Target, tRNA pseudouridine synthase A from Bartonella tribocorum (possibly one domain of it): MSRFKLTLEYDGSNYAGWQRQAKLHTIQGALEQAIFRFSGQQLTITTAGRTDAGVHATGQVAHVDFIKNWPPHTVRDALNALLRQQSEAISILNVENVPDDFDARFSAIKRHYLFKILNRRSPPALNAKRVWWIPKPLNAQAMHEAAQKLVGQHDFTTFRSAHCQAKSPIRTLERLDIQKEGEEIFIYAKARSFLHHQIRSFAGSLMEVGIGRWTAQDLEAALHAKDRKRCGVVAPPSGLYLTKVEY
Starting binder, a 90-residue minibinder: MSEEERELYEAAILLSELLRKLEKFSSDIQKKIEKVKEKAKKEGKLEEYEKLERETEKEYGAIIKRMTKEEMKRFIDTLLKYLEEEMDIE

Modelled complex:
Amino acid sequence: MSRFKLTLEYDGSNYAGWQRQAKLHTIQGALEQAIFRFSGQQLTITTAGRTDAGVHATGQVAHVDFIKNWPPHTVRDALNALLRQQSEAISILNVENVPDDFDARFSAIKRHYLFKILNRRSPPALNAKRVWWIPKPLNAQAMHEAAQKLVGQHDFTTFRSAHCQAKSPIRTLERLDIQKEGEEIFIYAKARSFLHHQIRSFAGSLMEVGIGRWTAQDLEAALHAKDRKRCGVVAPPSGLYLTKVEY
Amino acid sequence: MSEEERELYEAAILLSELLRKLEKFSSDIQKKIEKVKEKAKKEGKLEEYEKLERETEKEYGAIIKRMTKEEMKRFIDTLLKYLEEEMDIE
Repeated sequence: MSRFKLTLEYDGSNYAGWQRQAKLHTIQGALEQAIFRFSGQQLTITTAGRTDAGVHATGQVAHVDFIKNWPPHTVRDALNALLRQQSEAISILNVENVPDDFDARFSAIKRHYLFKILNRRSPPALNAKRVWWIPKPLNAQAMHEAAQKLVGQHDFTTFRSAHCQAKSPIRTLERLDIQKEGEEIFIYAKARSFLHHQIRSFAGSLMEVGIGRWTAQDLEAALHAKDRKRCGVVAPPSGLYLTKVEY
Repeated sequence: MSEEERELYEAAILLSELLRKLEKFSSDIQKKIEKVKEKAKKEGKLEEYEKLERETEKEYGAIIKRMTKEEMKRFIDTLLKYLEEEMDIE
């Protein structure tokens, strides 16, 4: 038995999220089916971050323990062939053997997310389910300056979902940067872990800053209110990407 | 039980299993393990915790048996960091 680390890319648009659920098409379910077809083993994979329905990844990480120690490239190529055969929007980017103490969930020290806003009058045609379209002009500089009020260790109660079950709303946000590139605005977030909906809630509240409805002081006051009613809209999952997990 | 609660309980359970396997005593780690178990009890989730003990042993038992002493020590350090970040347990 050997532990394998998988690095994954997926378009989450037509999936009911990562987490396997009865009668729903999920990223985990599709992967575990491919693993069963490859190995003959009914294995559970462990992920660094469970993504909600419609959320994407360009650098998700998972691990699995195979009884047989196949070459990593064999695992990568076989799983990709099986996933493509089933028309899954999932790609194995890398496979490597890792020590038995490696755990994709517990060993992760940083998670990186990117949120994509398409900021133009005309709706998206090519990337409709991979961006959040905002037709009104956004002030990306104001968004970036306001975002710095959220960096650091805070009680993020305002920005978590009503269904968030985390025992502590205290998180340390290491980075929240906004950059404009042409018609797109990118929000880069980095932390060890995030509360449920935290980044999508940031994107929604930063959009309120971007259109001029909120000042940076309004955002800071919302943070310190520790009240979900003070959060802006929760951005749709279409703009959110898990881009990297550090170990 | 939420996924975050499950992960917290799993971390405490794994720490207990690893200390037993290494035949090591640590009052500091045992205190943290007990705080998690007491939290489950106070929230009326002790039965769910005990069910998870059995599931975690089934899931992780084979991999823990294969770990070297150095791997077990690193995994203990990993789980302790997880508990400190998730629960503010001192």

The target enzyme converts uridine to pseudouridine in tRNA. The binder was modelled against a surface made of strands and loops and rich in charge. Its positive side chains included Arg50, Arg105, Lys167, Arg171 and Arg192. Asp100, Asp101 and Asp103 formed an acidic patch, and Phe106 offered an exposed aromatic ring.

The starting binder was helical. In helix 1, its Glu3, Glu5 and Glu7 formed salt bridges with the target's Arg50, Lys167 and Arg105, while Glu43 in helix 2 also reached Lys167. In helix 3, Ile63 sat on the target's Asp100, and Arg66 paired with that same Asp100 while bonding to the backbone of Met1. In helix 4, Arg74 paired with the target's Asp101, Glu86 paired with Arg192, and Thr78, Leu79 and Tyr82 covered Phe106. No binding measurement stands behind any of this: structures and rankings alike were computed.

The first candidate carried Y82F, in helix 4. The mutation was predicted to be harmless, ranking level with the parent sequence, which stayed as it was. Tyr82 had rested against the target's Phe106, and Phe82 did the same. The aromatic ring probably mattered more here than the hydroxyl.

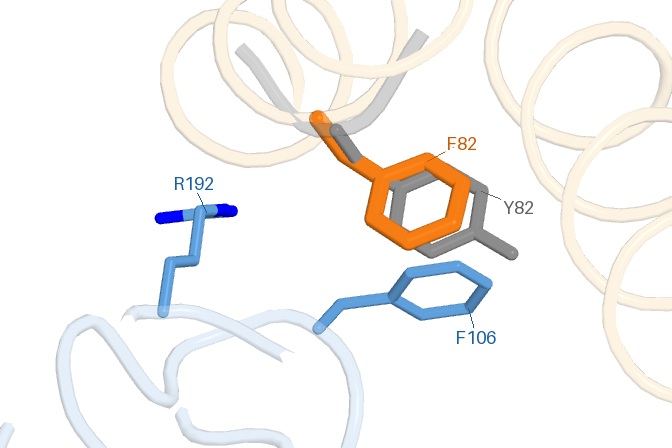
Y82F in close-up, with the old side chain in gray, the new one in orange and the target's Phe106 and Arg192 in blue. Here and below, any dashes link polar atoms that lie close in one sampled model; the text counts only contacts that most of the models share.

The next candidate combined I63R in helix 3 with L79W in helix 4. It ranked far lower than the parent sequence and was dropped. Ile63 had lain against the target's Asp100 and Leu79 against Phe106; with both replaced, the model could not place the binder confidently. Both new side chains were larger, which may have crowded the contact, but the pair did not show which one was responsible.

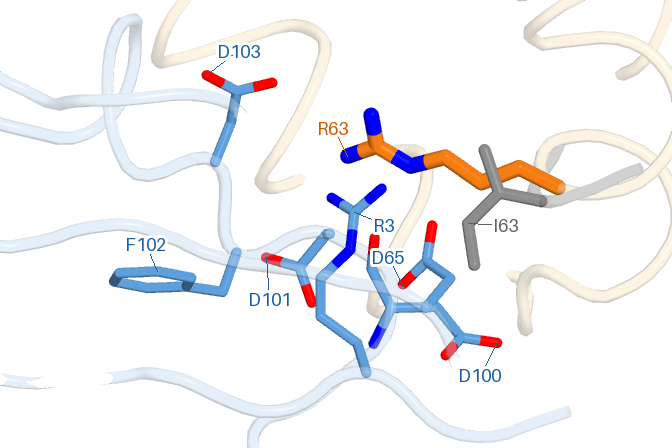
I63R laid onto the parent's pose, with the target's Arg3, Asp65, Asp100, Asp101, Phe102 and Asp103.

E86D, near the end of helix 4, was tried alone. It was predicted to be strongly harmful, and Glu86 was kept. That residue had formed a salt bridge with the target's Arg192. Aspartate has the same charge on a shorter side chain, so lost reach is a plausible cause, though no reliable pose remained to confirm it.

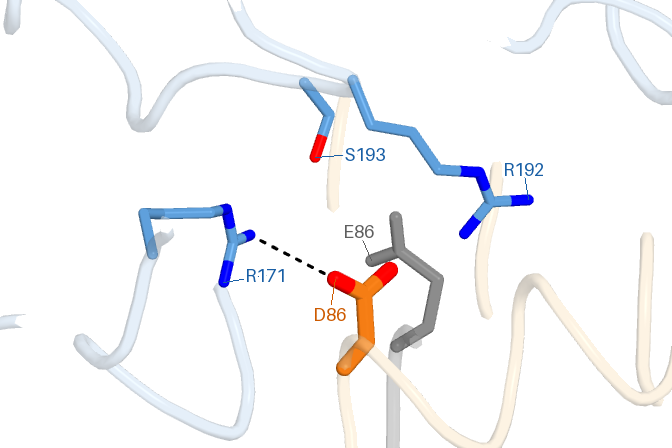
E86D in close-up, with the target's Arg171, Arg192 and Ser193.

I63F then tested position 63 by itself. This candidate also ranked far lower, and the parent sequence kept Ile63. The isoleucine had packed against the target's Asp100, whereas the phenylalanine version gave no trustworthy placement. Phenylalanine is hydrophobic too, so its greater bulk is a likelier problem than its polarity.

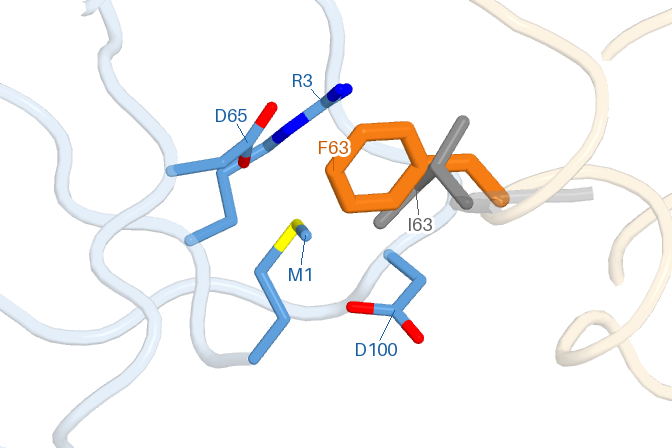
I63F in close-up, with the target's Met1, Arg3, Asp65 and Asp100.

Another candidate carried L8I in helix 1, R66Y in helix 3 and E85W in helix 4. Together they were predicted to be very harmful, and none was carried forward. Leu8 had made only slight contact with the target's Lys167, and Glu85 had packed on Arg192. Arg66 had done more, pairing with Asp100 and bonding to the backbone of Met1. Tyrosine cannot replace that positive charge, which may have contributed, but the three effects could not be separated.

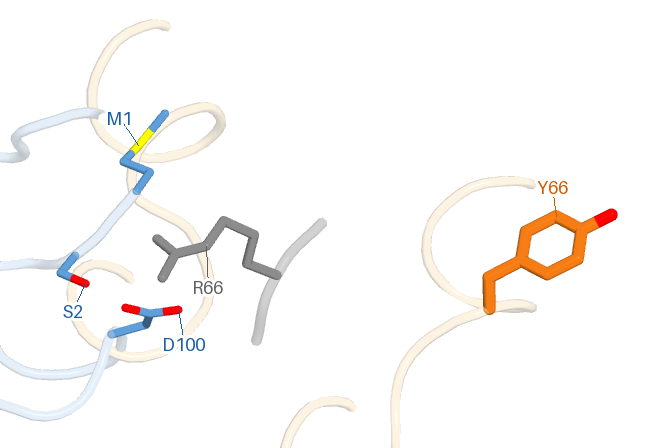
R66Y laid onto the parent's pose, with the target's Met1, Ser2 and Asp100.

S2P, E7K and M67W came next, in the N-terminal loop, helix 1 and the loop after helix 3. The candidate ranked far below the parent sequence, which was left unchanged. Ser2 had touched the target's Gln165, Glu7 had paired with Arg105, and Met67 had covered Asp100 and Asp101. E7K set a positive charge where an acid had faced an arginine, an obvious suspect, though not one this trio could isolate.

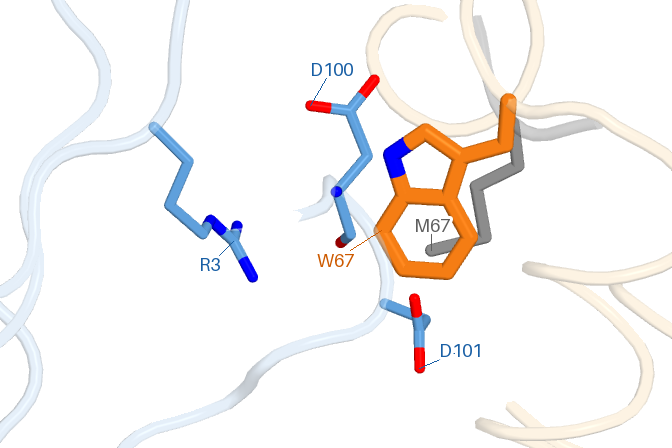
M67W laid onto the parent's pose, with the target's Arg3, Asp100 and Asp101.

I63R returned without its earlier partner. Alone, it was still predicted to be severely harmful, so Ile63 remained. Arginine's charge is opposite to that of the neighboring Asp100 on the target, yet no dependable pose emerged. Its size may have outweighed any gain from charge. The result also showed that I63R was enough to sink the earlier pair, whatever L79W did.

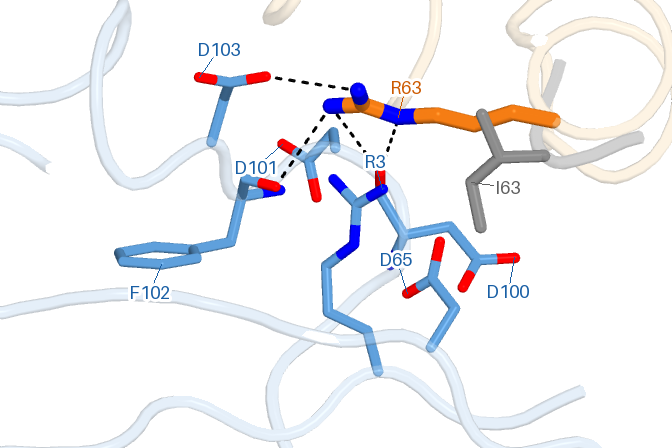
I63R in close-up, with the target's Arg3, Asp65, Asp100, Asp101, Phe102 and Asp103.

A further candidate joined R66M in helix 3 to E86F in helix 4. It ranked far lower and was discarded. The parent's Arg66 had bridged to the target's Asp100 and bonded to the backbone of Met1, while its Glu86 had bridged to Arg192. Both replacements were uncharged, so two salt bridges were given up at once. That may explain the failure without dividing the blame.

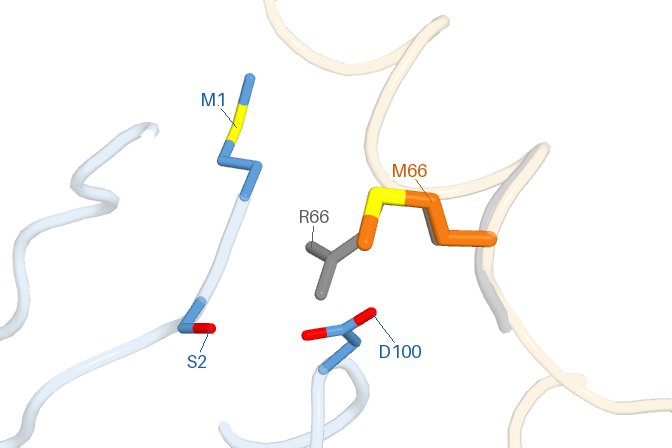
R66M in close-up, with the target's Met1, Ser2 and Asp100.

R66F was examined as a single mutation. It was predicted to be strongly harmful, and Arg66 stayed. Phenylalanine could offer neither the positive charge that had faced the target's Asp100 nor the polar bond to the backbone of Met1. Their loss is a reasonable explanation, as the model found no convincing pose for the variant.

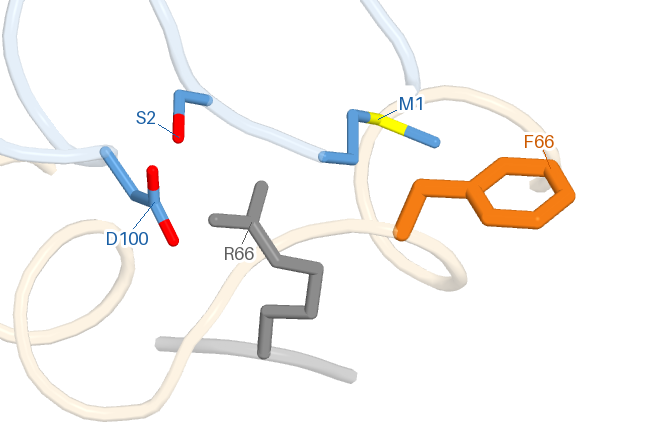
R66F laid onto the parent's pose, with the target's Met1, Ser2 and Asp100.

The following candidate had E3T and L14K in helix 1 and E43R in helix 2. Its rank fell far below that of the parent sequence, and all three mutations were abandoned. Glu3 had paired with the target's Arg50 and Glu43 with Lys167, while Leu14 had made marginal contact with Phe106. The set removed two acids and added two bases opposite a largely positive surface, a probable mismatch of charge, but no single change could be blamed.

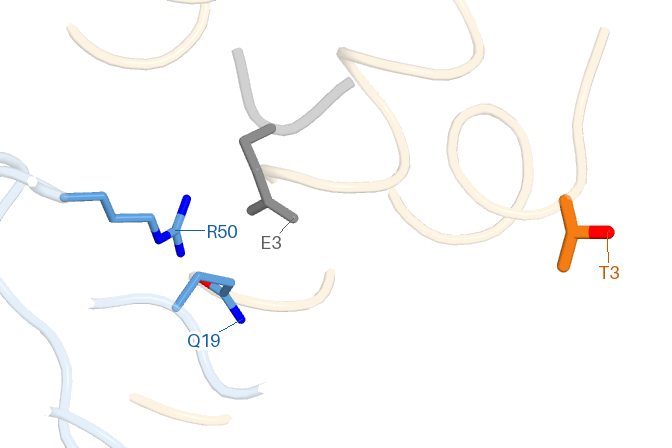
E3T laid onto the parent's pose, with the target's Gln19 and Arg50.

E5I in helix 1 was paired with E59D in helix 3. The pair was predicted to be very harmful, leaving the parent sequence untouched. Glu5 had formed a salt bridge with the target's Lys167, which isoleucine could not do. Glu59 had only grazed Thr46. The lost charge pair may have hurt, but the two mutations were not tested apart.

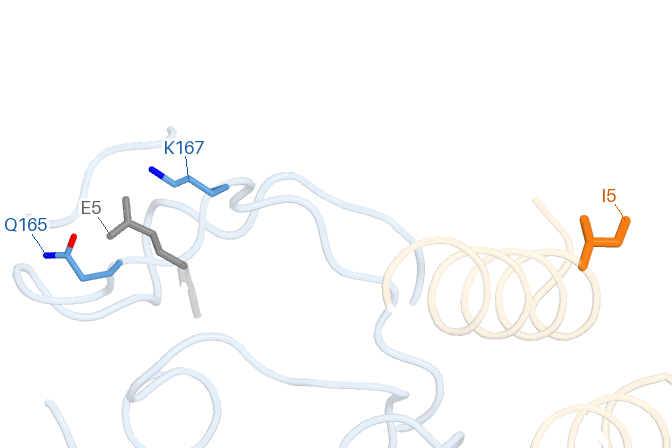
E5I laid onto the parent's pose, with the target's Gln165 and Lys167.

E7D in helix 1 and K81R in helix 4 formed the next candidate. Together they were predicted to be helpful, and both entered the parent sequence. Glu7 had paired with the target's Arg105 alone; Asp7 paired with both Arg50 and Arg105. Residue 81 went from no steady contact to a faint one with Ile109. Elsewhere, Glu71 lost its bond to the backbone of Asp100. The added charge pairing at position 7 is the likelier source of the gain, though K81R was never separated from it.

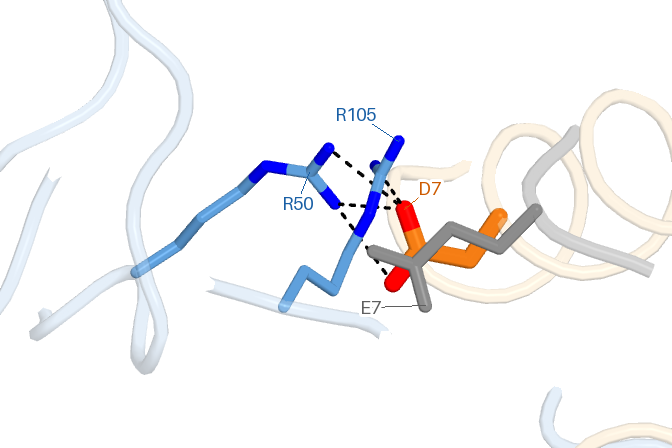
E7D in close-up, with the target's Arg50 and Arg105.

E71Q, in helix 4, was made alone on the updated parent. It ranked higher and was carried forward. Glu71 had packed on the target's Asp101 with its negative charge close to both Asp100 and Asp101. Gln71 kept the packing without the charge, so relief of repulsion is the natural inference.

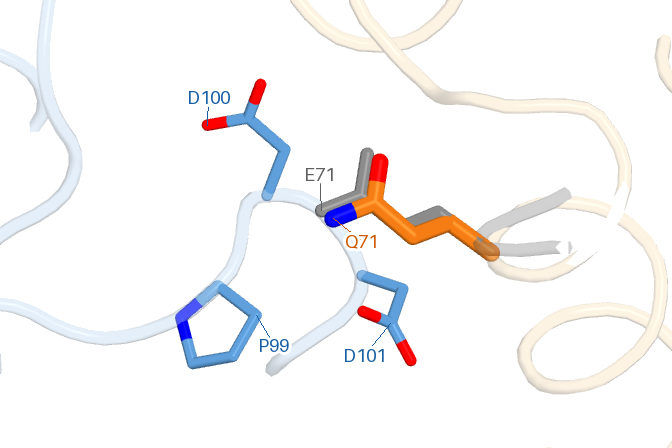
E71Q in close-up, with the target's Pro99, Asp100 and Asp101.

I63V, T78N and Y82F were then combined. This candidate was predicted to be harmless, on a par with the parent sequence, and was not adopted. Val63 still packed on the target's Asp100 and Phe82 on Phe106, but Asn78 made weaker contact than Thr78 had with Phe106 and Ser107. Tyr60 gained a bond to Asp103, while Arg66 lost its bond to the backbone of Met1 and Glu86 its salt bridge with Arg192. These mixed contact changes may have offset one another.

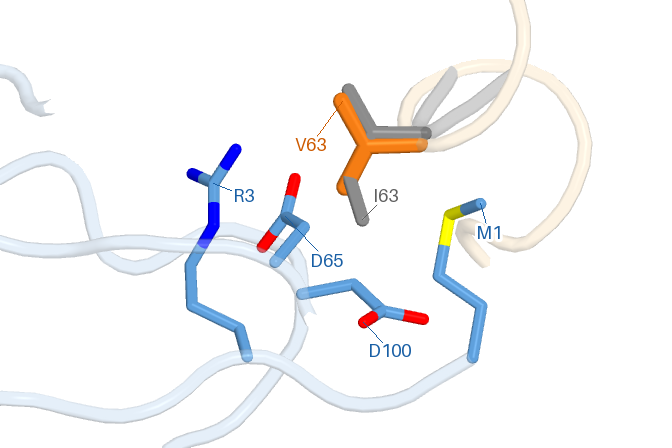
I63V in close-up, with the target's Met1, Arg3, Asp65 and Asp100.

Another combination held L8M in helix 1 with E59Q and I63V in helix 3. It ranked higher, and all three mutations joined the parent sequence. Gln59 formed a hydrogen bond to the target's Thr46, where Glu59 had made only slight contact. Val63 kept the packing on Asp100, and Met8 lightly touched Lys167. Tyr60 gained a bond to Asp103, though Glu86 lost a salt bridge with Arg171. The new polar bond at position 59 may have helped, but the shares of the three stayed unknown.

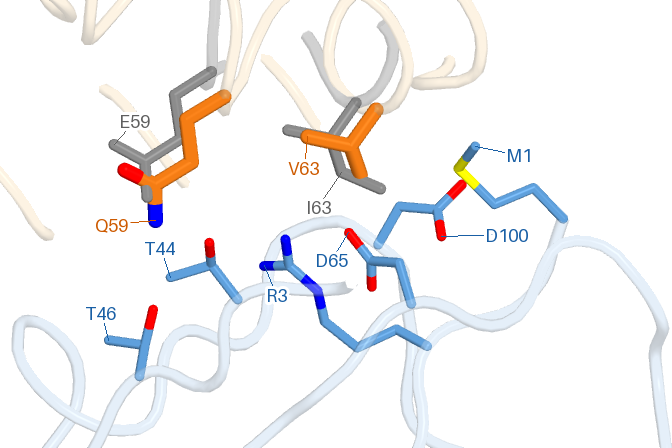
I63V and E59Q in close-up, with the target's Met1, Arg3, Thr44, Thr46, Asp65 and Asp100.

R66Y was next tried with L79V, in helices 3 and 4. The pair was predicted to be harmful, by a plain margin, and was rejected. Tyr66 still packed on the target's Met1 but lost the salt bridge with Asp100, a likely cost. Val79 continued to cover Phe106. Glu5 and Glu43 also lost their pairing with Lys167, a change that the mutated contacts did not explain.

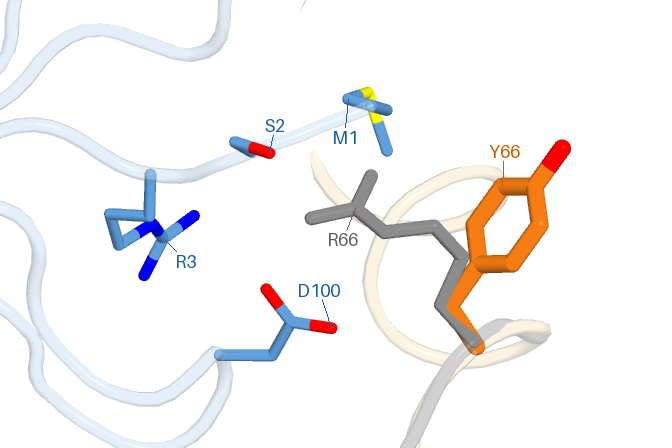
R66Y in close-up, with the target's Met1, Ser2, Arg3 and Asp100.

E5V and D7S, both in helix 1, made up the next candidate. They were predicted to be harmless together; the rank barely moved, and the parent sequence kept Glu5 and Asp7. Val5 only skimmed the target's Gln165 and Lys167, without the former salt bridge. Ser7 gave up its charge pairs with Arg50 and Arg105 but formed a hydrogen bond to Arg105. The contacts did not make clear why so much lost pairing cost so little.

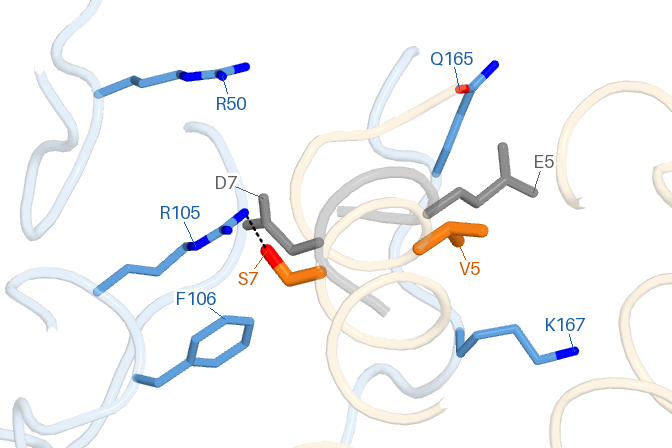
D7S and E5V in close-up, with the target's Arg50, Arg105, Phe106, Gln165 and Lys167.

E10Q in helix 1 was combined with Y82F in helix 4. The candidate was predicted to be helpful, and both mutations were accepted. Gln10 exchanged a salt bridge with the target's Arg105 for packing on Phe106. Phe82 packed on both Arg105 and Phe106, and Glu86 gained a salt bridge with Arg105, while Tyr60 lost its bond there. More contact around Phe106 may have contributed, but the two mutations were not separated.

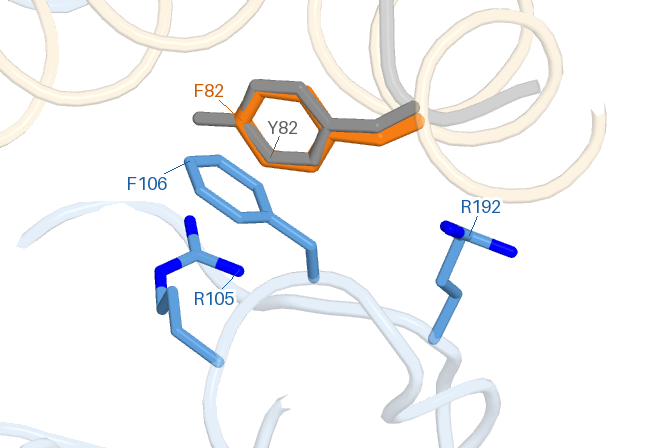
Y82F in close-up, with the target's Arg105, Phe106 and Arg192.

That candidate was the best overall, ranking far higher than the starting binder. It carried E7D, L8M, E10Q, E59Q, I63V, E71Q, K81R and Y82F.

Final binder: MSEEERDMYQAAILLSELLRKLEKFSSDIQKKIEKVKEKAKKEGKLEEYEKLERETEKQYGAVIKRMTKEQMKRFIDTLLRFLEEEMDIE

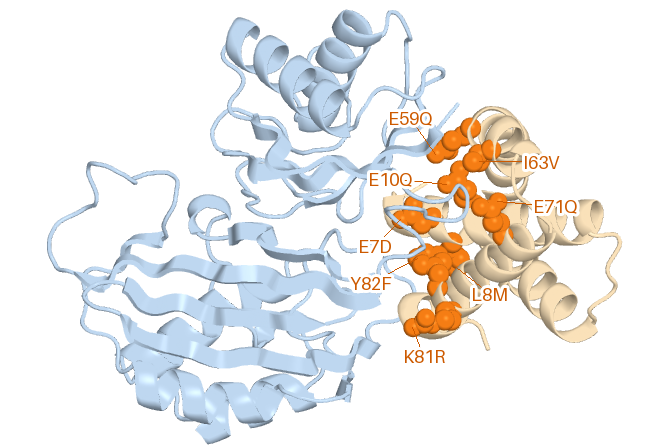
The whole final complex, with the target in pale blue, the binder in pale orange and the side chains that differ from the start as orange spheres.

For this target, the predictions favored a binder that matched its charges patch by patch. Arg66 looked essential: Phe failed there alone, and Met and Tyr failed in combinations. It needed a positive charge facing the target's Asp100, as Arg74 had facing Asp101. Position 71, beside the same acidic patch, did better with neutral Gln than with Glu.

Opposite the target's basic residues, acids were the usual fit. Glu86 was sensitive even to shortening to Asp, whereas position 7 accepted Asp within a helpful pair. Glu3, Glu5 and Glu43 supplied further charge pairs, but the level result for E5V with D7S warned against treating every salt bridge as indispensable.

Position 63 wanted a compact hydrophobic residue: Ile and Val were tolerated, while Phe and Arg were not. Around the target's Phe106, position 82 accepted either Tyr or Phe, and Leu79 and Ala11 added hydrophobic cover. Gln59 offered a useful polar contact with Thr46, though its own benefit was not isolated. The changes to avoid were bulk at position 63, loss of positive charge at 66 and any shortening of Glu86. Adding bases opposite the target's arginines and lysines also looked unwise, though that was seen only in combinations.